# Mutating a nanobody against a RelE/StbE family toxin

The surface this nanobody covers is mostly loop, with parts of a helix and strands alongside, and it mixes histidines, nonpolar side chains and positive charges. It belongs to a RelE/StbE family mRNA interferase, the toxin of a type II toxin-antitoxin system from Paracoccaceae. All structures and changes in binding described here are computed, and none is confirmed by measurement.

Target sequence: MPSARPDWTDEARQDLAAIIAYIAADNPAAADAFLDRIIDRTDSLPHHPHAFRKGRLPGTREMVLHPHYILVYAPRADGILILRLLHSARNWP

Starting nanobody: QVQLVESGGGLVQAGGSLRLSCAASGFTYPIGNAHWYRQAPGKEREWVAAIEWDDGETHYADSVKGRFTISRDNAKNTVYLQMNSLKPEDTAVYYCNVSTDDDDGDTTLYWGQGTQVTVSA

Residues are numbered sequentially along each chain, not by an antibody scheme. At the outset, the nanobody's framework covers target His48, Pro49 and His50. Among its binding loops, CDR1 meets target Ala51, CDR2 faces His50, Lys54 and Arg61, and CDR3 reaches Ala51, Phe52, Arg53 and Val64. Each candidate adds nanobody mutations to the running best and is compared with it.

## 1. N33F+D106K

Binder Asn33, in CDR1, only grazes target His50, Ala51, Phe52 and Arg61, while Asp106, in CDR3, rests against target Val64. Modelled with the target, the N33F+D106K variant appears to bind more weakly and is dropped. It has no reliable placement, so neither the added bulk nor the reversed charge can be singled out.

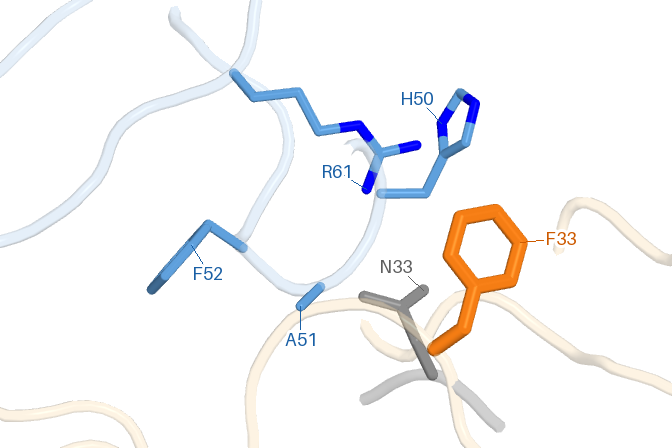
N33F is shown with the old side chain in gray, the new one in orange, and target His50, Ala51, Phe52 and Arg61 in blue. Only one of the repeated predictions is pictured each time, with dashes for its possible hydrogen bonds; the discussion ignores those that don't recur across predictions.

## 2. T107I

Binder Thr107, in CDR3, lies against target Phe52. With T107I, the target is predicted to find the nanobody a looser partner, and the starting design stays. The new contacts are uncertain. Isoleucine keeps threonine's branching, so its greater size or missing hydroxyl may be responsible.

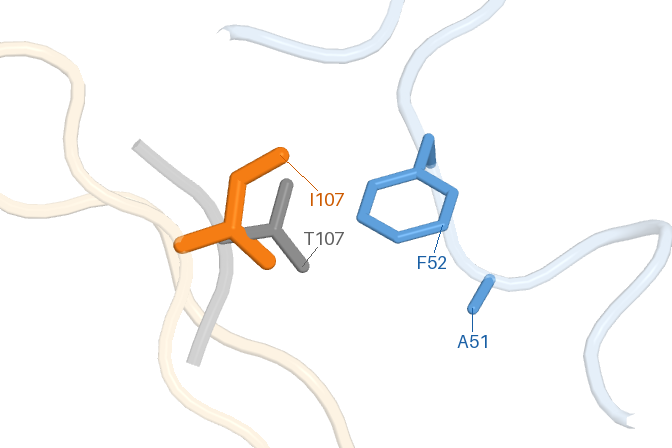
T107I is overlaid on the earlier pose beside target Ala51 and Phe52.

## 3. D106Y

This mutation replaces the binder aspartate that touches target Val64 with an aromatic residue. D106Y is a predicted improvement and becomes the running best. Tyr106 contacts target His66 as well as Val64, and binder Leu109 now meets target Ala51. A broad ring probably suits valine and histidine neighbours better than a carboxylate, which is costly to remove from water.

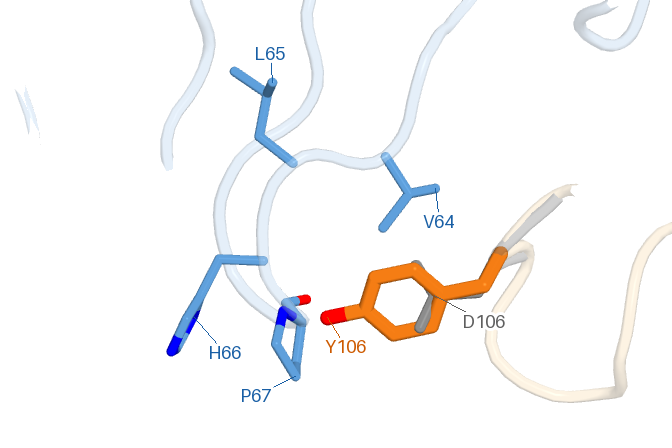
D106Y is shown with target Val64, Leu65, His66 and Pro67.

## 4. G105D

Binder Gly105, in CDR3, makes only glancing contact with target Arg53 and Val64. When G105D is modelled, the complex is destabilized, so glycine stays. No dependable structure explains the loss, although the loop may need glycine's backbone freedom.

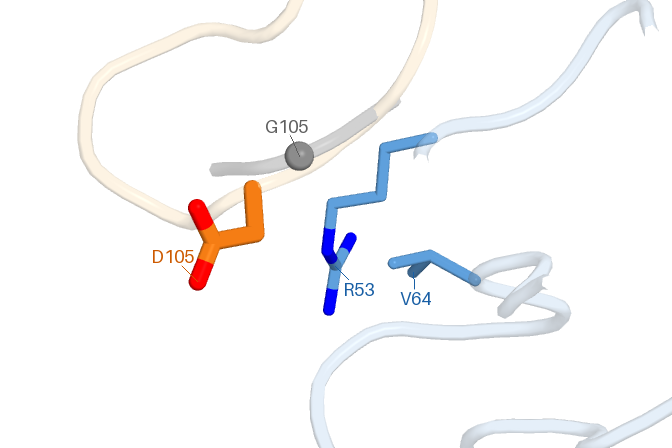
G105D is shown with target Arg53 and Val64.

## 5. D55N+D104G

Binder Asp55, in CDR2, forms a salt bridge with target Lys54, and Asp104, in CDR3, just brushes target Val64. In the model, D55N+D104G appears a far weaker binder and is discarded. Its pose is unresolved. Neutral asparagine cannot keep the salt bridge, and glycine may loosen CDR3, but these effects cannot be separated.

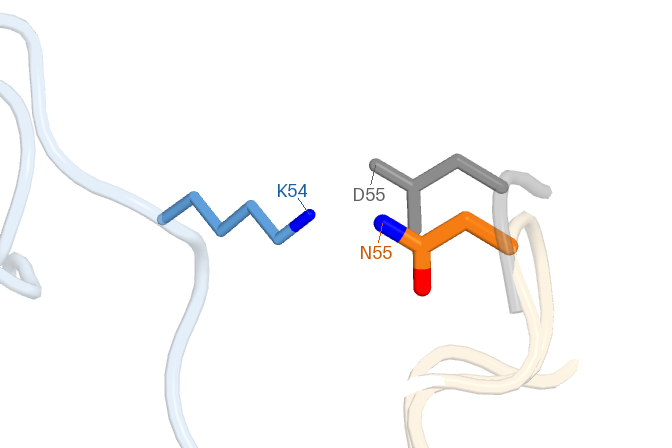
D55N is shown with target Lys54.

## 6. T107Y

Here a large ring replaces the binder threonine beside target Phe52. Introducing T107Y is expected to give the target a far looser partner, so Thr107 remains. No trustworthy pose emerges. Taken with T107I, the result suggests that this position has little spare room.

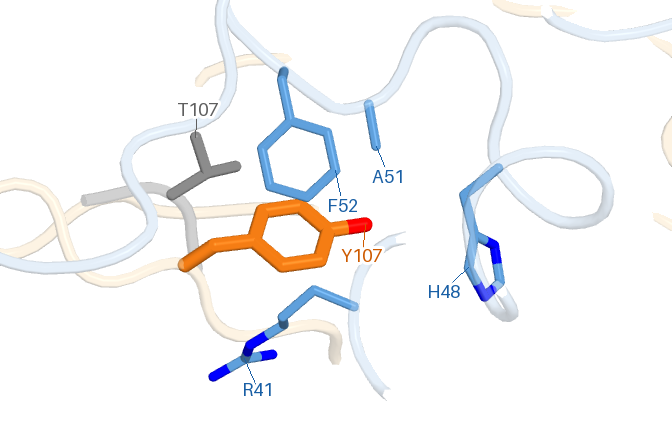
T107Y is shown with target Arg41, His48, Ala51 and Phe52.

## 7. E52R+E57Q

In CDR2, binder Glu52 leans on target Lys54 and pairs with Arg61, while binder Glu57 forms a salt bridge with that same lysine. E52R+E57Q is predicted to be a large setback and is not kept. The candidate cannot be placed with confidence. Reversing one negative charge and neutralizing another plausibly turns attraction to this basic patch into repulsion.

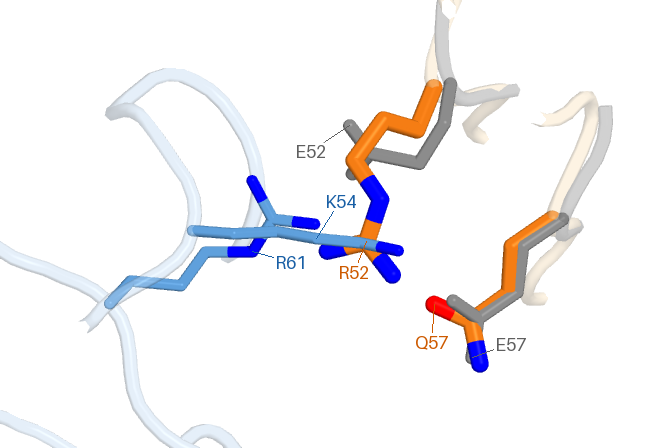
E52R+E57Q is overlaid on the earlier pose beside target Lys54 and Arg61.

## 8. D101F

Binder Asp101, in CDR3, touches target Arg53 in the running best, though without the salt bridge seen in the starting design. When D101F is modelled, the complex is greatly stabilized, and the mutation joins D106Y in the running best. Phe101 lies against both Phe52 and Arg53 of the target. Its ring likely buries more nonpolar surface, and aromatic faces generally sit well against arginine.

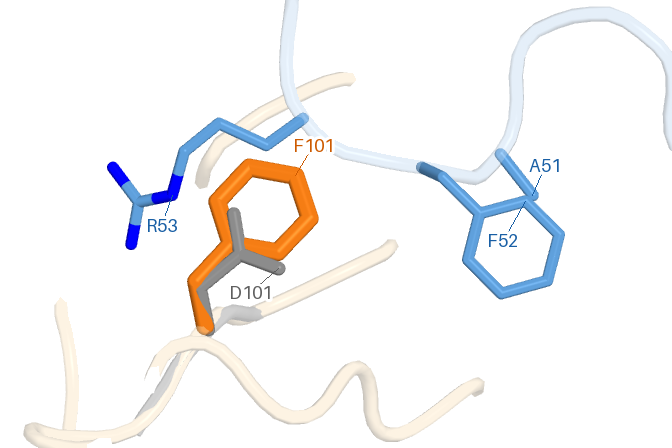
D101F is shown with target Ala51, Phe52 and Arg53.

## 9. E52W+H59E

Binder Glu52 engages target Lys54 and Arg61, and His59, also in CDR2, rests on target His50. The modelled E52W+H59E variant seems a much weaker binder and is set aside. Its contacts cannot be assigned. Tryptophan cannot supply the salt bridge to target Arg61, but its bulk or the loss of the binder histidine could also matter.

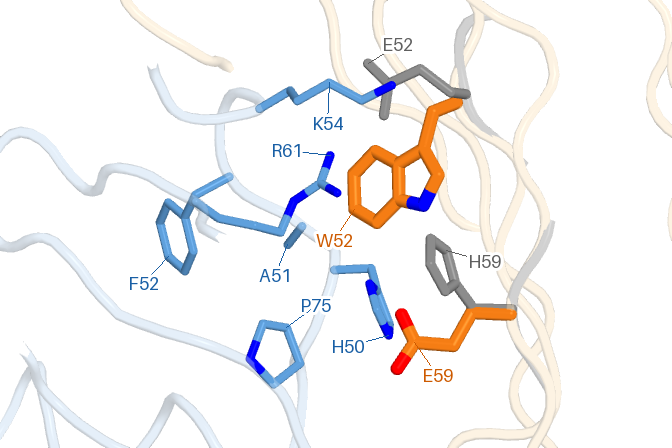
E52W+H59E is overlaid on the earlier pose, with target residues including His50, Lys54 and Arg61.

## 10. H35Y+L109N

Binder His35, in CDR1, contacts target His50 and Ala51, while Leu109, in CDR3, now sits against target His48. With H35Y+L109N, the target is predicted to find the nanobody a much looser partner, and the running best stands. There is no convincing pose. Crowding by tyrosine and the loss of leucine's nonpolar contact are both possible causes.

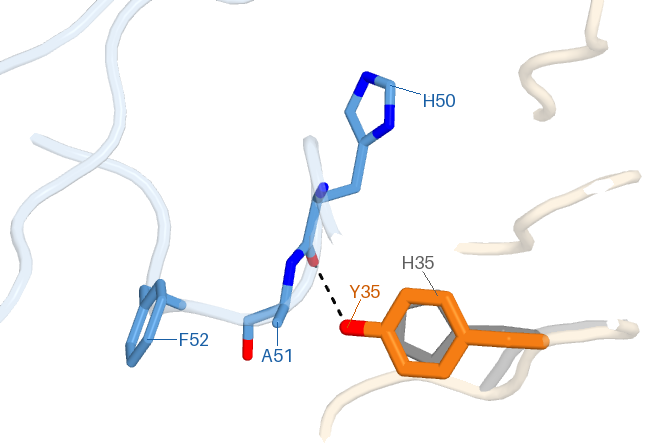
H35Y is shown with target His50, Ala51 and Phe52.

## 11. L109W

This candidate enlarges the binder leucine that contacts target His48. L109W is a predicted setback and is not carried forward. Trp109 reaches target His48, Ala51 and Phe52. Elsewhere, binder Asn33 gains a hydrogen bond to the backbone of target Phe52, and binder Tyr106 meets target Pro67. These added contacts do not explain the loss.

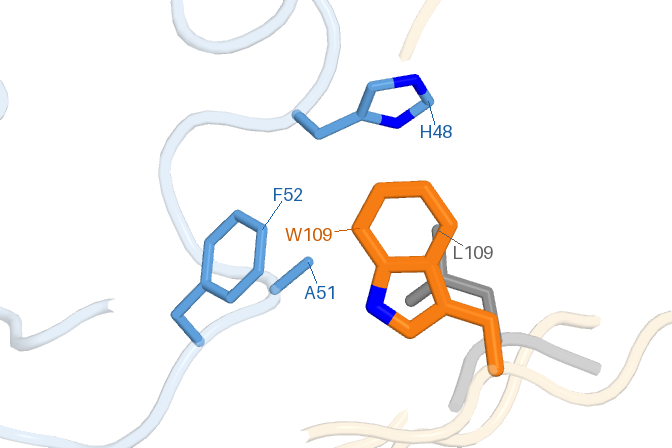
L109W is shown with target His48, Ala51 and Phe52.

## 12. L109F

A smaller aromatic residue replaces the same binder leucine beside target His48. When L109F is modelled, the complex is destabilized, and leucine is retained. Phe109, like tryptophan, touches target His48, Ala51 and Phe52. A rigid ring may fit less comfortably here than leucine, a cost that contacts alone would not reveal.

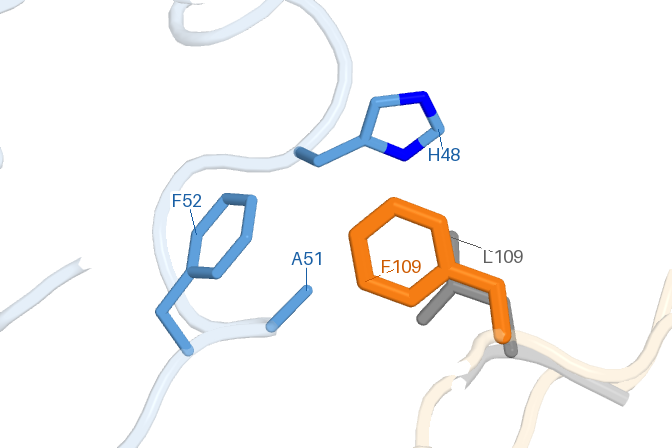
L109F is shown with target His48, Ala51 and Phe52.

## 13. N33V+E52D

In the running best, binder Asn33 hydrogen-bonds to the backbone of target His50, and binder Glu52 touches target Lys54 while pairing with Arg61. Modelled in the complex, N33V+E52D appears a stronger binder, and both mutations are kept. Val33 gives up the hydrogen bond and only skims the target, whereas Asp52 forms salt bridges with both Lys54 and Arg61. The shorter acid may position its charge better, although neither mutation is tested alone.

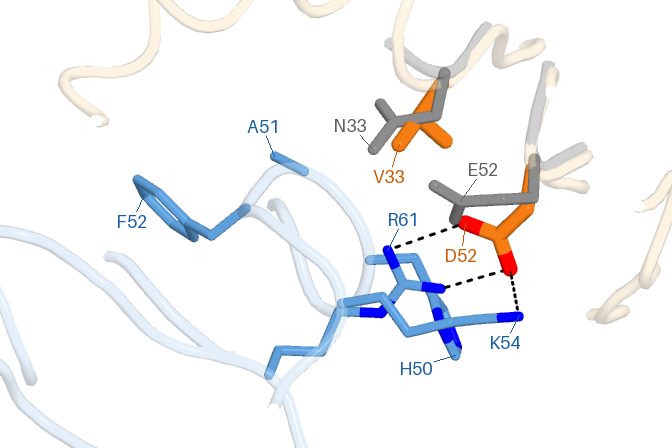
N33V+E52D is shown with target His50, Ala51, Phe52, Lys54 and Arg61.

## 14. F101A

Binder Phe101 lies against target Phe52 and Arg53, and alanine trims it to a methyl group. F101A is expected to leave the target with a far looser partner, so phenylalanine stays. Although the pose is uncertain, the result suggests that the gain from D101F comes from the ring itself and not merely from removing a charge.

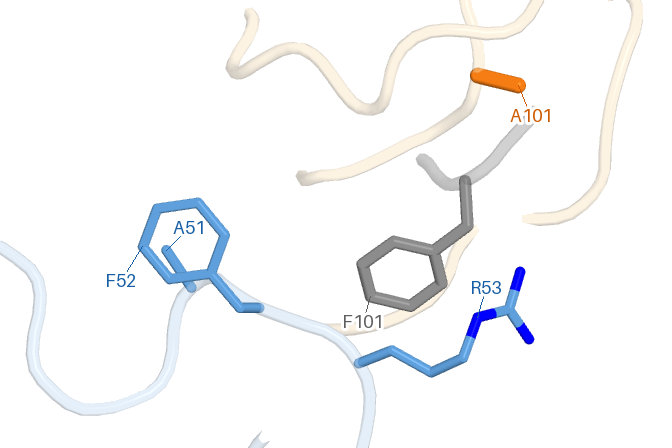
F101A is overlaid on the earlier pose beside target Ala51, Phe52 and Arg53.

## 15. T107S+L109R

Binder Thr107 and Leu109 contact target Phe52 and His48, respectively. T107S+L109R is computed to be a setback and is dropped. Both contacts persist, Ser107 hydrogen-bonds to the backbone of target Ala51, and Arg109 hydrogen-bonds to target His48 and touches Ala51. The new bonds may not repay the cost of burying polar groups, but each mutation's share is unknown.

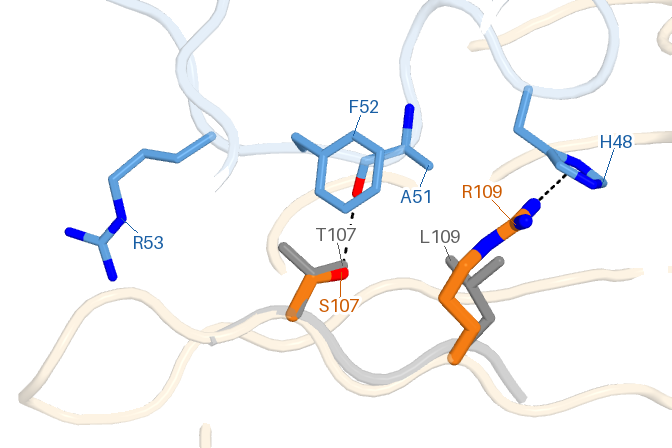
T107S+L109R is shown with target His48, Ala51, Phe52 and Arg53.

## 16. E57H

Binder Glu57 forms a salt bridge with target Lys54. When E57H is modelled, the complex is destabilized, and glutamate is retained. His57 makes no lasting contact with the target. Binder Asp54 picks up a salt bridge to target Lys54 while binder Asp52 loses its own, a rearrangement that apparently fails to compensate.

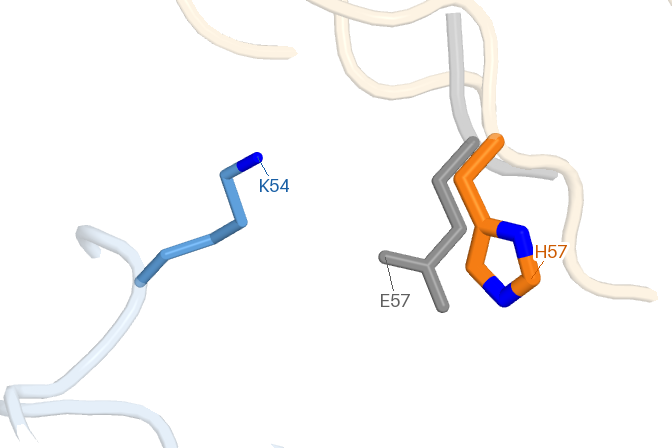
E57H is shown with target Lys54.

## The resulting design

The best design overall is N33V+E52D+D101F+D106Y. It is predicted to bind far better than the starting nanobody, with moderate confidence in the modelled interface.

Final sequence: QVQLVESGGGLVQAGGSLRLSCAASGFTYPIGVAHWYRQAPGKEREWVAAIDWDDGETHYADSVKGRFTISRDNAKNTVYLQMNSLKPEDTAVYYCNVSTFDDDGYTTLYWGQGTQVTVSA

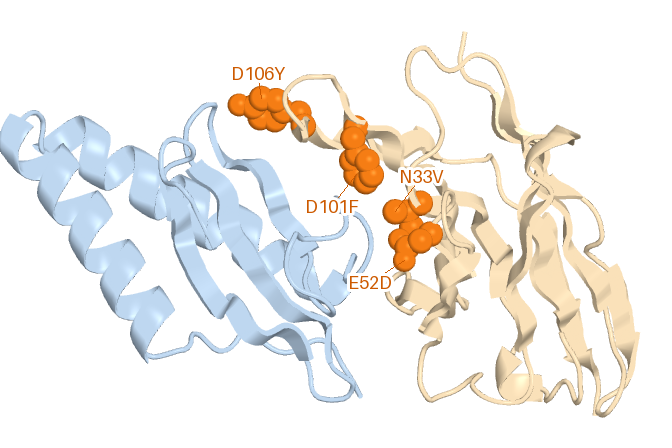
The final complex is shown with the target in pale blue, the binder in pale orange and the mutated side chains as orange spheres.

## What this target wants from a binder

The predictions favor acidic CDR2 residues facing target Lys54 and Arg61, here binder Asp52, Asp55 and Glu57. Every candidate that removes one of these charges fares worse, though only position 57 is tested alone. In CDR3, they favor aromatic rings at two sites: Phe101 against target Phe52 and Arg53, and Tyr106 against target Val64 and His66.

The target stretch from His48 to Ala51 is held by binder His35, Ala50, His59, Ser99 and Leu109, together with the framework aromatics Tyr37, Trp47 and Trp111. Most of these are never varied, so their importance is inferred from contacts alone.

The predictions also favor keeping binder Gly105, a compact Thr107 and an aliphatic Leu109. They argue against larger side chains at 107 and against rings at 109, where touching more of the target does not make a better design.